# Shaping a minibinder to a helical surface of an AraC/XylS-type protein

A protein surface that mixes oily and charged side chains sets a binder two tasks. It must cover the nonpolar groups closely enough to exclude water, and it must give any polar group it buries a partner in place of the water removed. The target here, an HTH araC/xylS-type domain-containing protein from Lachnoclostridium sp. An131, offers such a surface, where leucine, isoleucine, methionine and aromatic rings lie near a glutamate and a lysine.

Target sequence: MLLFLTPLPLLLHEQDGMLRELFKMIYTEGKRKEANPYIIEYLLKLLLTSMIRQAELSSYSNRFVREVIPYIHEHFTEKITLDTLADLAHISVSYLSRRFKQYTGMTVVSYINHLRIEAAKQLLASTDSSASEIAWQVGFESPKYFHRIFKAETGESPSAFRRAYQAIR

The starting binder has 73 residues and meets the target mainly through two helices.

Starting binder sequence: NLEELQKELKKLEEKRSRQMSKAIDFIPEGQANGTVGSAAFIQELAGKIKKIVATRIKIDKVLDKIADIIANS

A model of the two together, with the target as the first chain:
């Protein structure tokens, strides 16, 4: 039966090797002349449990796309706590941190800092505000930390970035 | 009495076989329809498994009665 080889949802696909093998085992046992009904029952129960787990993980991933990521994009200039994000996704803080890095490739802090730096670039290019004023405006808790992150992400200080932008215009 | 229990056992085993076939065939249908992993699909599969388990419990009770007859004869 080639139909059970049809693509599963992305999250199920990452962990679907077990589901695919369970499908094969159930079908193979069901086709035996002397099929063992206890083996079939246990395999069906294992399949159901595995599907419930995958559906729960897929639901959490949907909440990342539908709620957590948009919340960060809407609120990154304000304080964002891991507790708030974990509540949105209905998961623990530790599970959020792990899943967020798996989904985005970044930690929550790094993701927020990246958005803040992109906003800071726009303000550096479009206003005369000081680097310290911009740091506060985009949500950094100190100008010293802002300078460190800005240089780490762009390769230059905020003032050097502004100067380079003005030279090109 | 023993014959009646053996008859009932055979009927229950045939019922379990039909229930298992329905559950096994339901899985490829969900793949073909793209519903595998949905709450509705999982709930339906759980219901099919529940029926299989209920029939197994009846089979176990009949087997216990048969074993008691043999042990006491």
């Amino acid at each position: 039966m080639l139909l059970f080889l049809t693509p599963l949802p992305l999250l199920l696909h990452e962990q679907d090797g077990m589901l695919r093998e369970l499908f094969k085992m159930i079908y193979t046992e069901g086709k035996r002349k002397e099929a063992n009904p206890y083996i079939i029952e246990y395999l069906l129960k294992l399949l159901l449990t595995s599907m419930i787990r995958q559906a729960e993980l897929s639901s959490y991933s949907n909440r990342f796309v539908r709620e957590v990521i948009p919340y960060i994009h809407e609120h990154f200039t304000e304080k964002i706590t891991l507790d708030t994000l974990a509540d949105l996704a209905h998961i623990s803080v530790s599970y959020l941190s792990r899943r967020f890095k798996q989904y985005t490739g970044m930690t929550v802090v790094s993701y927020i800092n990246h958005l803040r730096i992109e906003a800071a670039k726009q303000l550096l290019a479009s206003t005369d505000s000081s680097a310290s004023e911009i740091a506060w405006q985009v949500g950094f808790e100190s100008p010293k930390y802002f300078h460190r992150i800005f240089k780490a992400e762009t390769g230059e200080s905020p003032s050097a970035f502004r100067r380079a932008y003005q030279a090109i215009r | 009495n023993l014959e009646e229990l053996q008859k009932e056992l055979k009927k229950l085993e045939e019922k379990r076989s039909r229930q298992m076939s329905k559950a096994i065939d339901f899985i490829p249908e969900g793949q073909a329809n793209g519903t595998v992993g949905s709450a509705a699909f999982i709930q339906e599969l759980a219901g099919k498994i529940k029926k299989i388990v209920a029939t197994r419990i009846k089979i176990d009770k009949v087997l216990d009665k048969i074993a008691d007859i043999i042990a006491n004869s």

All structures and outcomes below are computed rather than measured, with each mutation's effect judged from a predicted complex. Mutations are always in the binder, and each variant is built from and compared with the current lead, the best design so far.

## The second helix and its partners

The mutation A46N puts an amide in place of a second-helix alanine that rests against the target's Leu48. Predicted binding is essentially unchanged, and the starting design remains the current lead. Asparagine keeps the same contact, which suggests that the position has room for a somewhat larger, polar group.

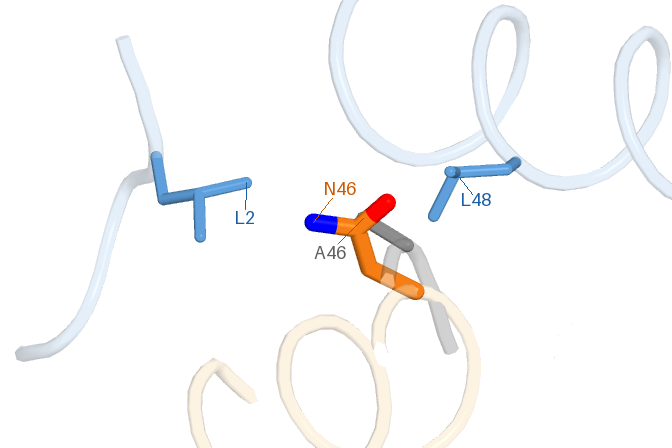
A46N near the target's Leu2 and Leu48, with the old side chain in gray, the new one in orange and target residues in blue. Dashes in these pictures mark polar contacts in a single prediction; the text goes by what most predictions agree on, which may be fewer bonds.

Farther along this helix, Arg56 lies against the target's Tyr38 and Glu41 and forms a salt bridge with the glutamate, though it also sits near the like charge of Lys45. R56W is predicted to impair binding severely and is discarded. No reliable placement of the binder emerges, so the tryptophan's contacts are unknown. Losing the charge pair, or forcing in a rigid double ring, could be responsible.

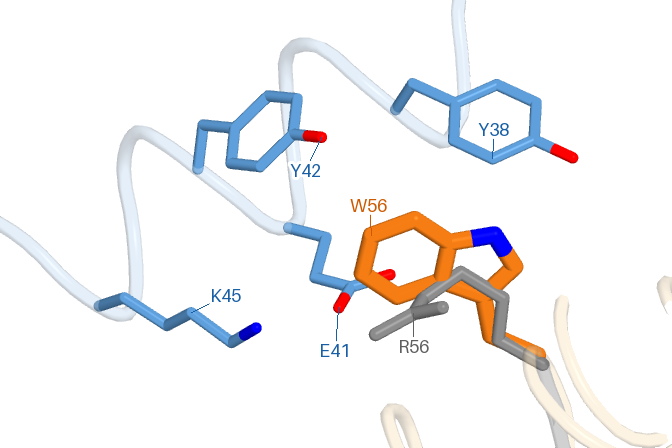
R56W laid onto the earlier design's pose, with the target's Tyr38, Glu41, Tyr42 and Lys45.

## Two ends of the first helix and the Glu41 region

Gln31, in the binder's first helix, touches the target's Phe23. With Q31H the modelled interface holds level, and the mutation is not kept. The histidine finds no consistent partner, so the glutamine's contact probably contributes little.

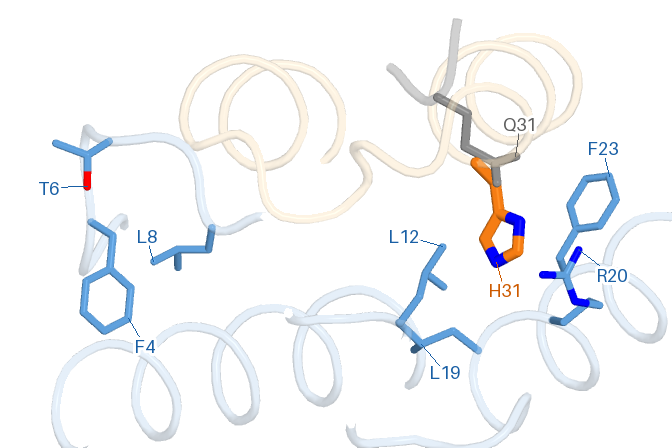
Q31H with the target's Phe4, Thr6, Leu8, Leu12, Leu19, Arg20 and Phe23.

One variant combines R16A, which shortens a first-helix arginine lying against the target's Pro37, with V53L, which enlarges a second-helix valine that only grazes the target's Glu41 and Lys45. The modelled interface deteriorates sharply, and the pair is rejected. The binder's position is too uncertain to read contacts from. Alanine may leave the proline uncovered, or leucine may crowd the charged residues, but the two effects cannot be separated.

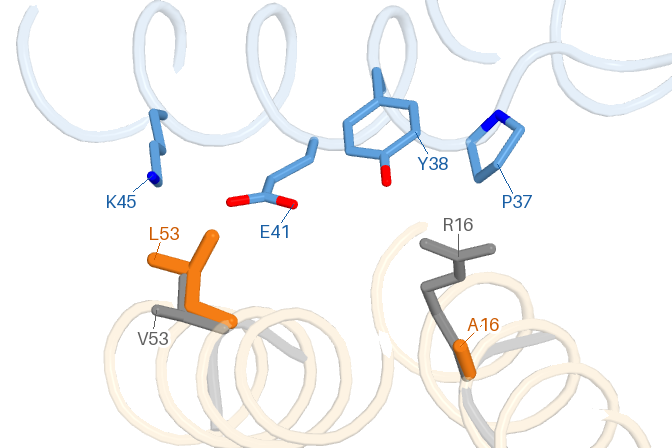
V53L and R16A laid onto the earlier design's pose, with the target's Pro37, Tyr38, Glu41 and Lys45.

V53T changes that same lightly engaged valine on its own, exchanging a methyl group for a hydroxyl. It is predicted to improve binding, and this variant becomes the current lead. Thr53 hydrogen-bonds to both Glu41 and Lys45 of the target, and the binder's neighbouring Ile52 now settles against Glu41. Threonine has nearly the shape of valine but can both donate and accept hydrogen bonds, which probably suits a position facing two opposite charges.

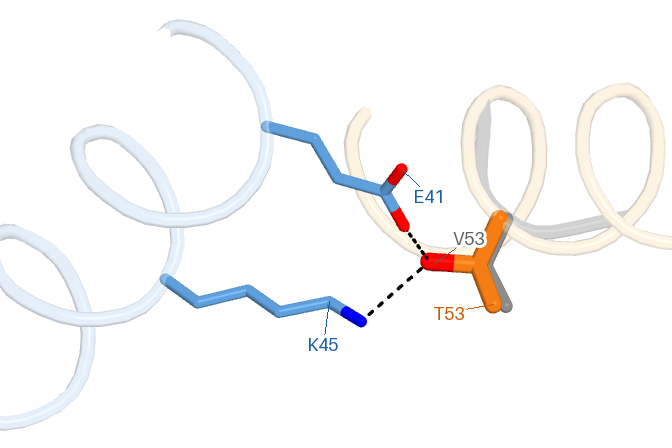
V53T with the target's Glu41 and Lys45.

## Around the target's Phe23

In the current lead, neither Gln31 nor the second helix's Ile59 has a stable contact with the target. When Q31F and I59V are made together, the modelled interface improves, and both are carried forward. Phe31 lies against the target's Leu19, Arg20 and Phe23, while Val59 just brushes Tyr38. The binder also shifts, bringing its Val36 and Leu45 onto the target's Met51 and loosening the packing between its Arg56 and the target's Glu41. A broad nonpolar ring against leucine and phenylalanine is the likelier source of the gain, although neither mutation is tested alone.

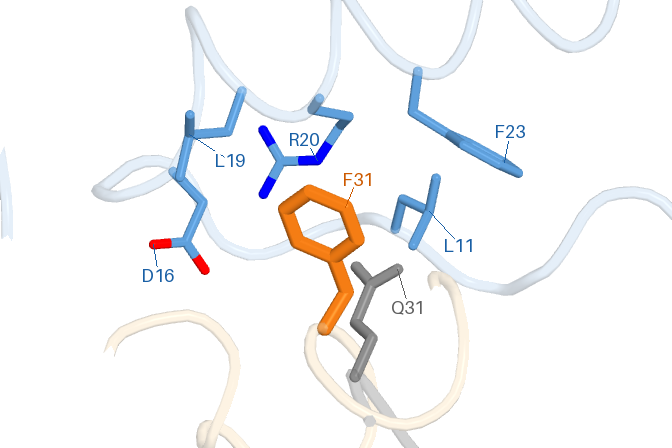
Q31F, with the old binder laid onto the new pose, beside the target's Leu11, Asp16, Leu19, Arg20 and Phe23.

Pro28, in the first helix, also sits against the target's Phe23. P28G is predicted to improve binding and joins the current lead. Glycine makes only faint contact with the target's Thr6 and Phe23, so the contacts do not explain the gain. Proline restricts the backbone and lacks the amide hydrogen used in helical hydrogen bonds, and removing it may let this stretch settle more comfortably.

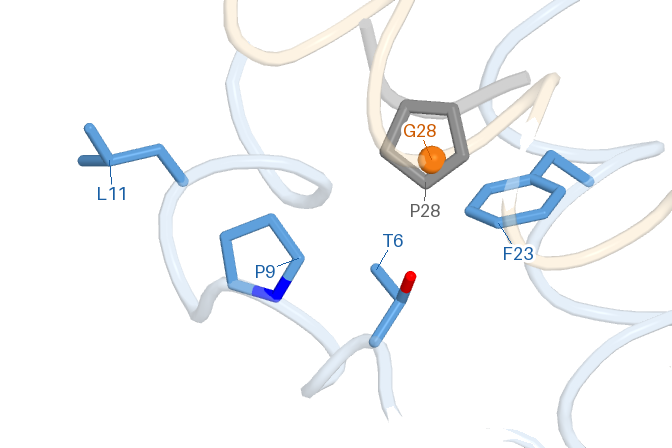
P28G with the target's Thr6, Pro9, Leu11 and Phe23.

## Met51 and the target's N-terminal loop

The binder's Phe41, in the second helix, covers part of the target's Met51. F41Q makes no appreciable difference to predicted binding and is set aside. Glutamine scarcely reaches the methionine, and the binder's Val36 loses its contact there too. Neither contact appears essential.

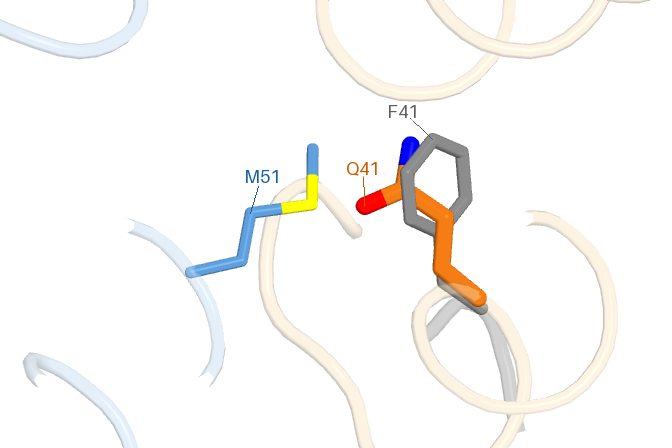
F41Q with the target's Met51.

In the first helix, Ser21 hydrogen-bonds to the backbone of the target's Leu3. After S21A the modelled interface is about as good as before, and serine stays. Alanine gives up the bond but meets the target's Phe4. The new contact may offset the loss, or neither may matter much.

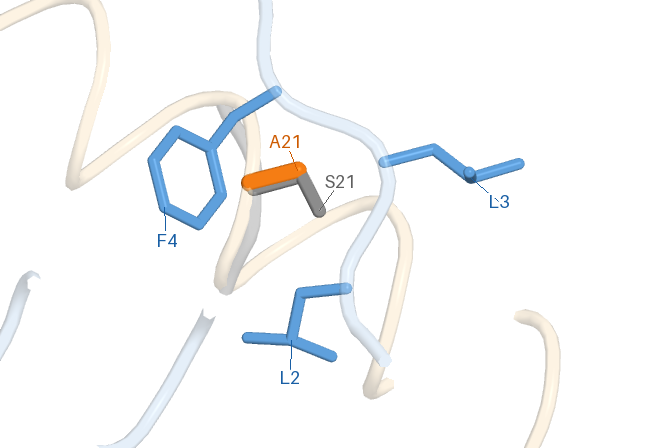
S21A with the target's Leu2, Leu3 and Phe4.

## The first helix's flanks and the binder's Ile52

F31E places a charge where the binder's ring meets the target's Leu19, Arg20 and Phe23, and the accompanying I52N places an amide where isoleucine rests on the target's Glu41. Together they are predicted to impair binding greatly, and neither is kept. Glu31 still touches Phe23 and hydrogen-bonds to the target's Tyr27, while Asn52 hardly reaches Glu41.

The binder moves as well. Its Arg16 gains contact with the target's Tyr38 and a salt bridge to Glu41, and its Ile24 trades the target's Phe23 for Tyr27. Meanwhile its Leu45 leaves the target's Leu48 and Met51. The new polar bonds apparently fail to repay the lost nonpolar packing, though the blame cannot be assigned to one mutation.

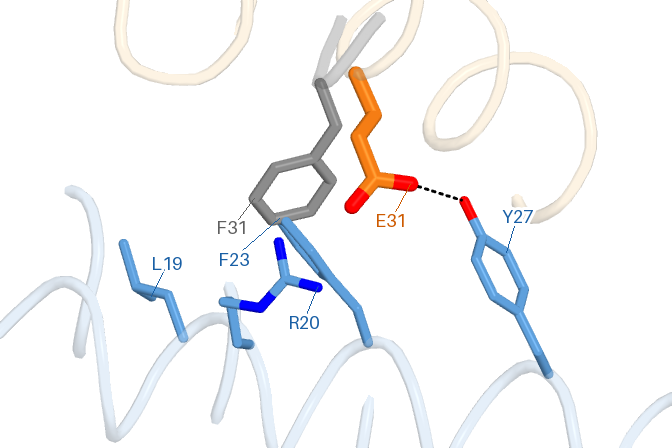
F31E with the target's Leu19, Arg20, Phe23 and Tyr27.

R16Y substitutes an aromatic ring for the arginine beside the target's Pro37. The modelled interface deteriorates, so arginine is retained. Tyrosine keeps the proline contact, adds the target's Tyr38 and hydrogen-bonds to Glu41, and these additions do not account for the decline. Arginine's flexibility or positive charge may be useful near that glutamate.

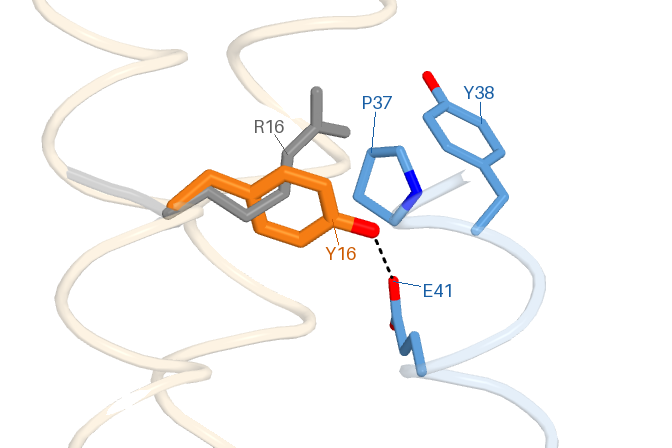
R16Y, with the old binder laid onto the new pose, beside the target's Pro37, Tyr38 and Glu41.

The first helix's Asp25 lies against the target's Phe4 and hydrogen-bonds to the backbone of Leu5 and Thr6, as well as to the Thr6 side chain. D25N neutralizes it, and in the same variant I52H replaces the isoleucine next to the target's Glu41. Predicted binding falls steeply, and the current lead stands.

Asn25 has no lasting contact, and His52 lies against the target's Pro37 in a shifted complex. The binder's Met20 leaves the target's Pro37 and Glu41 for Gly30, and its Leu45 loses Met51, while its Thr53 and Arg56 gain packing against Glu41 and Pro37 respectively. A carboxylate accepts hydrogen bonds more strongly than an amide, so D25N may release the target's loop. However, both variants that replace Ile52 fare badly, and that loss could also be the cause.

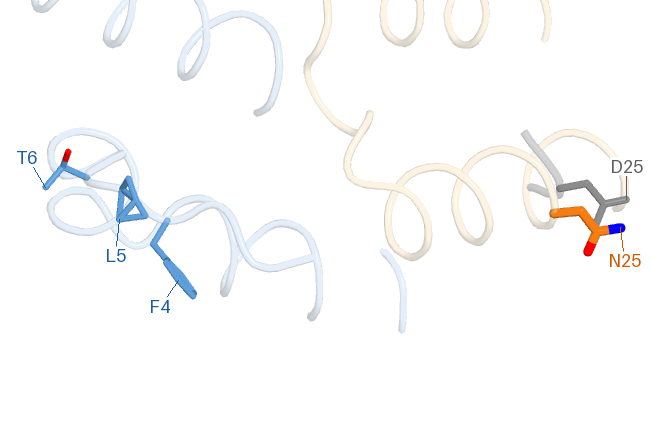
D25N with the target's Phe4, Leu5 and Thr6.

## The Leu48 and Met51 surface

Val36, in the loop between the binder's helices, touches the target's Met51. V36A leaves predicted binding much as it was and is not adopted. Alanine makes only marginal contact, and the binder's Leu45 also slips off Met51. This side of the methionine seems to tolerate looser coverage.

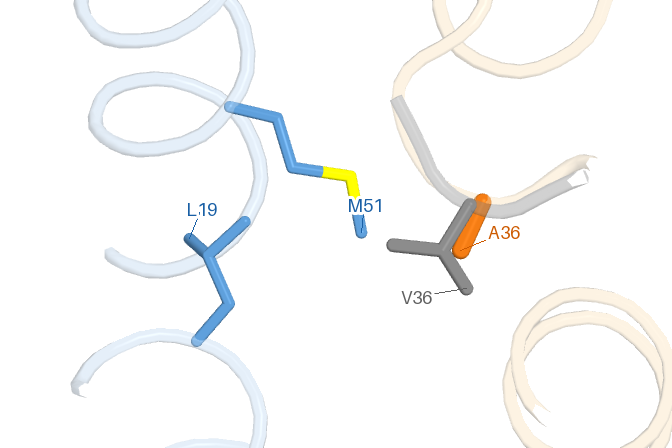
V36A with the target's Leu19 and Met51.

I42G removes the second-helix side chain that fits against the target's Met51 and Ile52. The modelled interface deteriorates drastically, and isoleucine stays. Glycine only skims the target's Leu48 and Met51. The mutation probably leaves a gap over nonpolar surface, and glycine's flexibility may also weaken the helix.

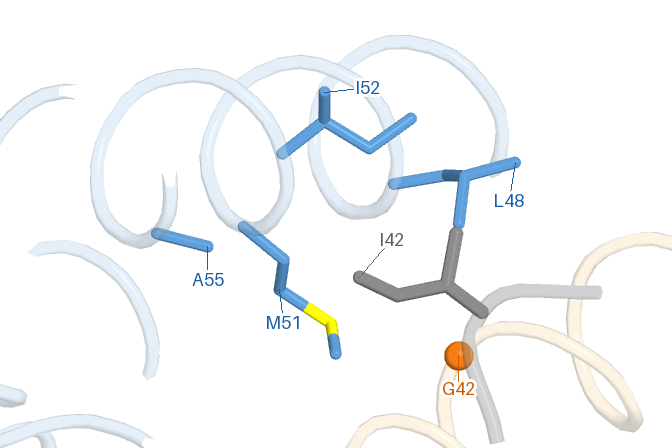
I42G with the target's Leu48, Met51, Ile52 and Ala55.

F41L reduces the binder's ring over the target's Met51, while L63F enlarges a second-helix leucine at the fringe of the target's Tyr38. The pair has no clear effect on predicted binding and is left out. Leu41 keeps the methionine contact, the binder's Val36 loses it, and Phe63 finds no regular partner. As with glutamine at binder position 41, an aromatic ring seems unnecessary there.

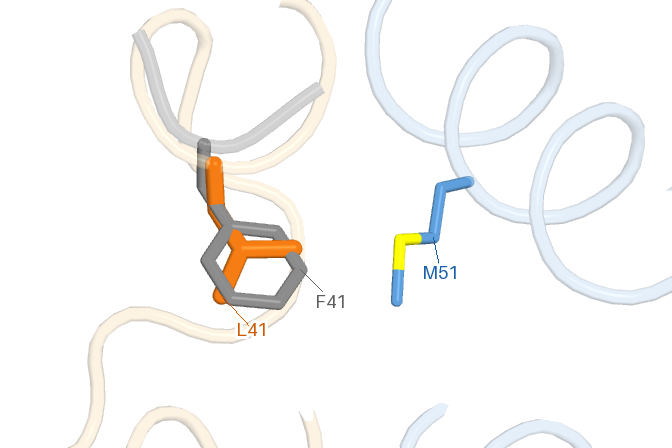
F41L with the target's Met51.

## The middle of the first helix

The binder's Ile24 nestles among the target's Phe4, Phe23 and Ile26. I24M is predicted to impair binding and is dropped. Methionine keeps all these partners and reaches the target's Tyr27 too, so lost contacts are not the explanation. A compact, branched side chain may fit better and give up less freedom on binding than a long, flexible one.

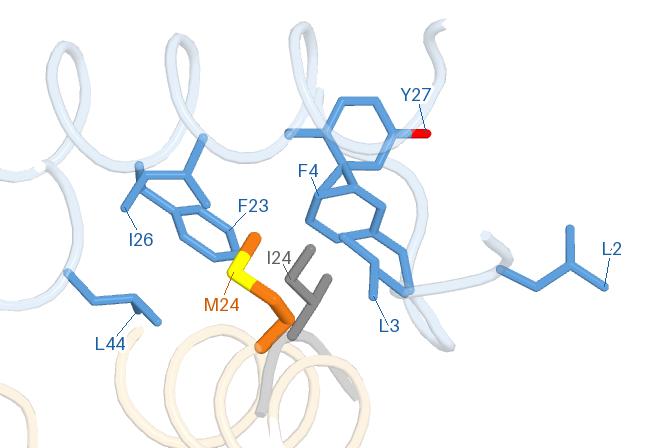
I24M with the target's Leu2, Leu3, Phe4, Phe23, Ile26, Tyr27 and Leu44.

One helical turn away, Ile27 contacts the target's Phe23 and Leu47. With I27Y the modelled interface deteriorates, and the current lead is unchanged. Tyrosine extends to the target's Met51, but the binder's Phe31 loses the target's Leu19 and Phe23, and its Val36 loses Met51. The larger ring probably gains its reach by displacing its neighbours.

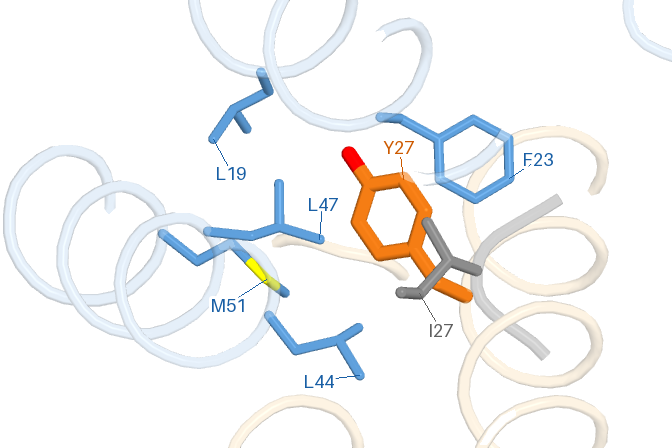
I27Y with the target's Leu19, Phe23, Leu44, Leu47 and Met51.

## The resulting interface

The best design carries P28G, Q31F, V53T and I59V. It is predicted to bind far better than the starting design, and its interface is modelled with confidence.

Final binder sequence: NLEELQKELKKLEEKRSRQMSKAIDFIGEGFANGTVGSAAFIQELAGKIKKITATRIKVDKVLDKIADIIANS

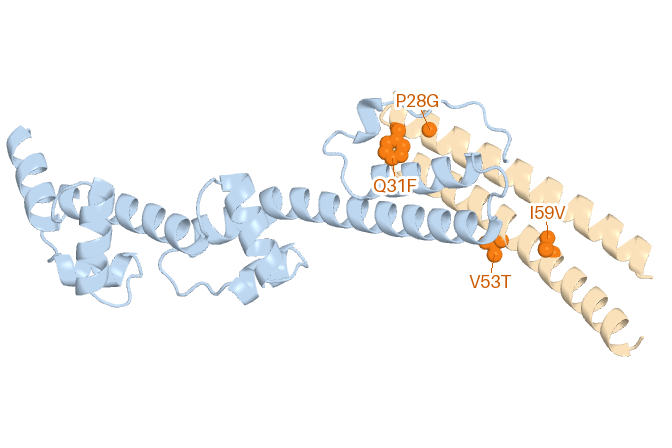
The final complex, with the target in pale blue, the binder in pale orange and side chains that differ from the start as orange spheres.

For this target, the predictions favor closely fitted nonpolar side chains over the hydrophobic surface. Isoleucine suits binder positions 24 and 27, around the target's Phe23, and position 42, against its Met51 and Ile52. Phenylalanine at 31, beside the target's Leu19 and Phe23, and isoleucine at 52, beside its Glu41, are supported only by paired mutations. The binder's Met20, Leu45 and Ile49 add further packing in the model but are untested.

At the polar edges, the predictions favor threonine at binder position 53 to link the target's Glu41 and Lys45, arginine at 56 to pair with Glu41, and arginine at 16 beside Pro37. Aspartate at 25, which holds the target's N-terminal loop, is worth retaining, though its role is not isolated. Glycine is preferred to proline at 28, while positions 21, 36, 41 and 46 tolerate the substitutions tried.

The predictions argue against large rings at binder positions 16, 27 and 56, methionine at 24, stripping the side chain from 42, and trading nonpolar packing at 31 and 52 together for polar groups. Here, a side chain that reaches more target residues does not necessarily give a better modelled interface.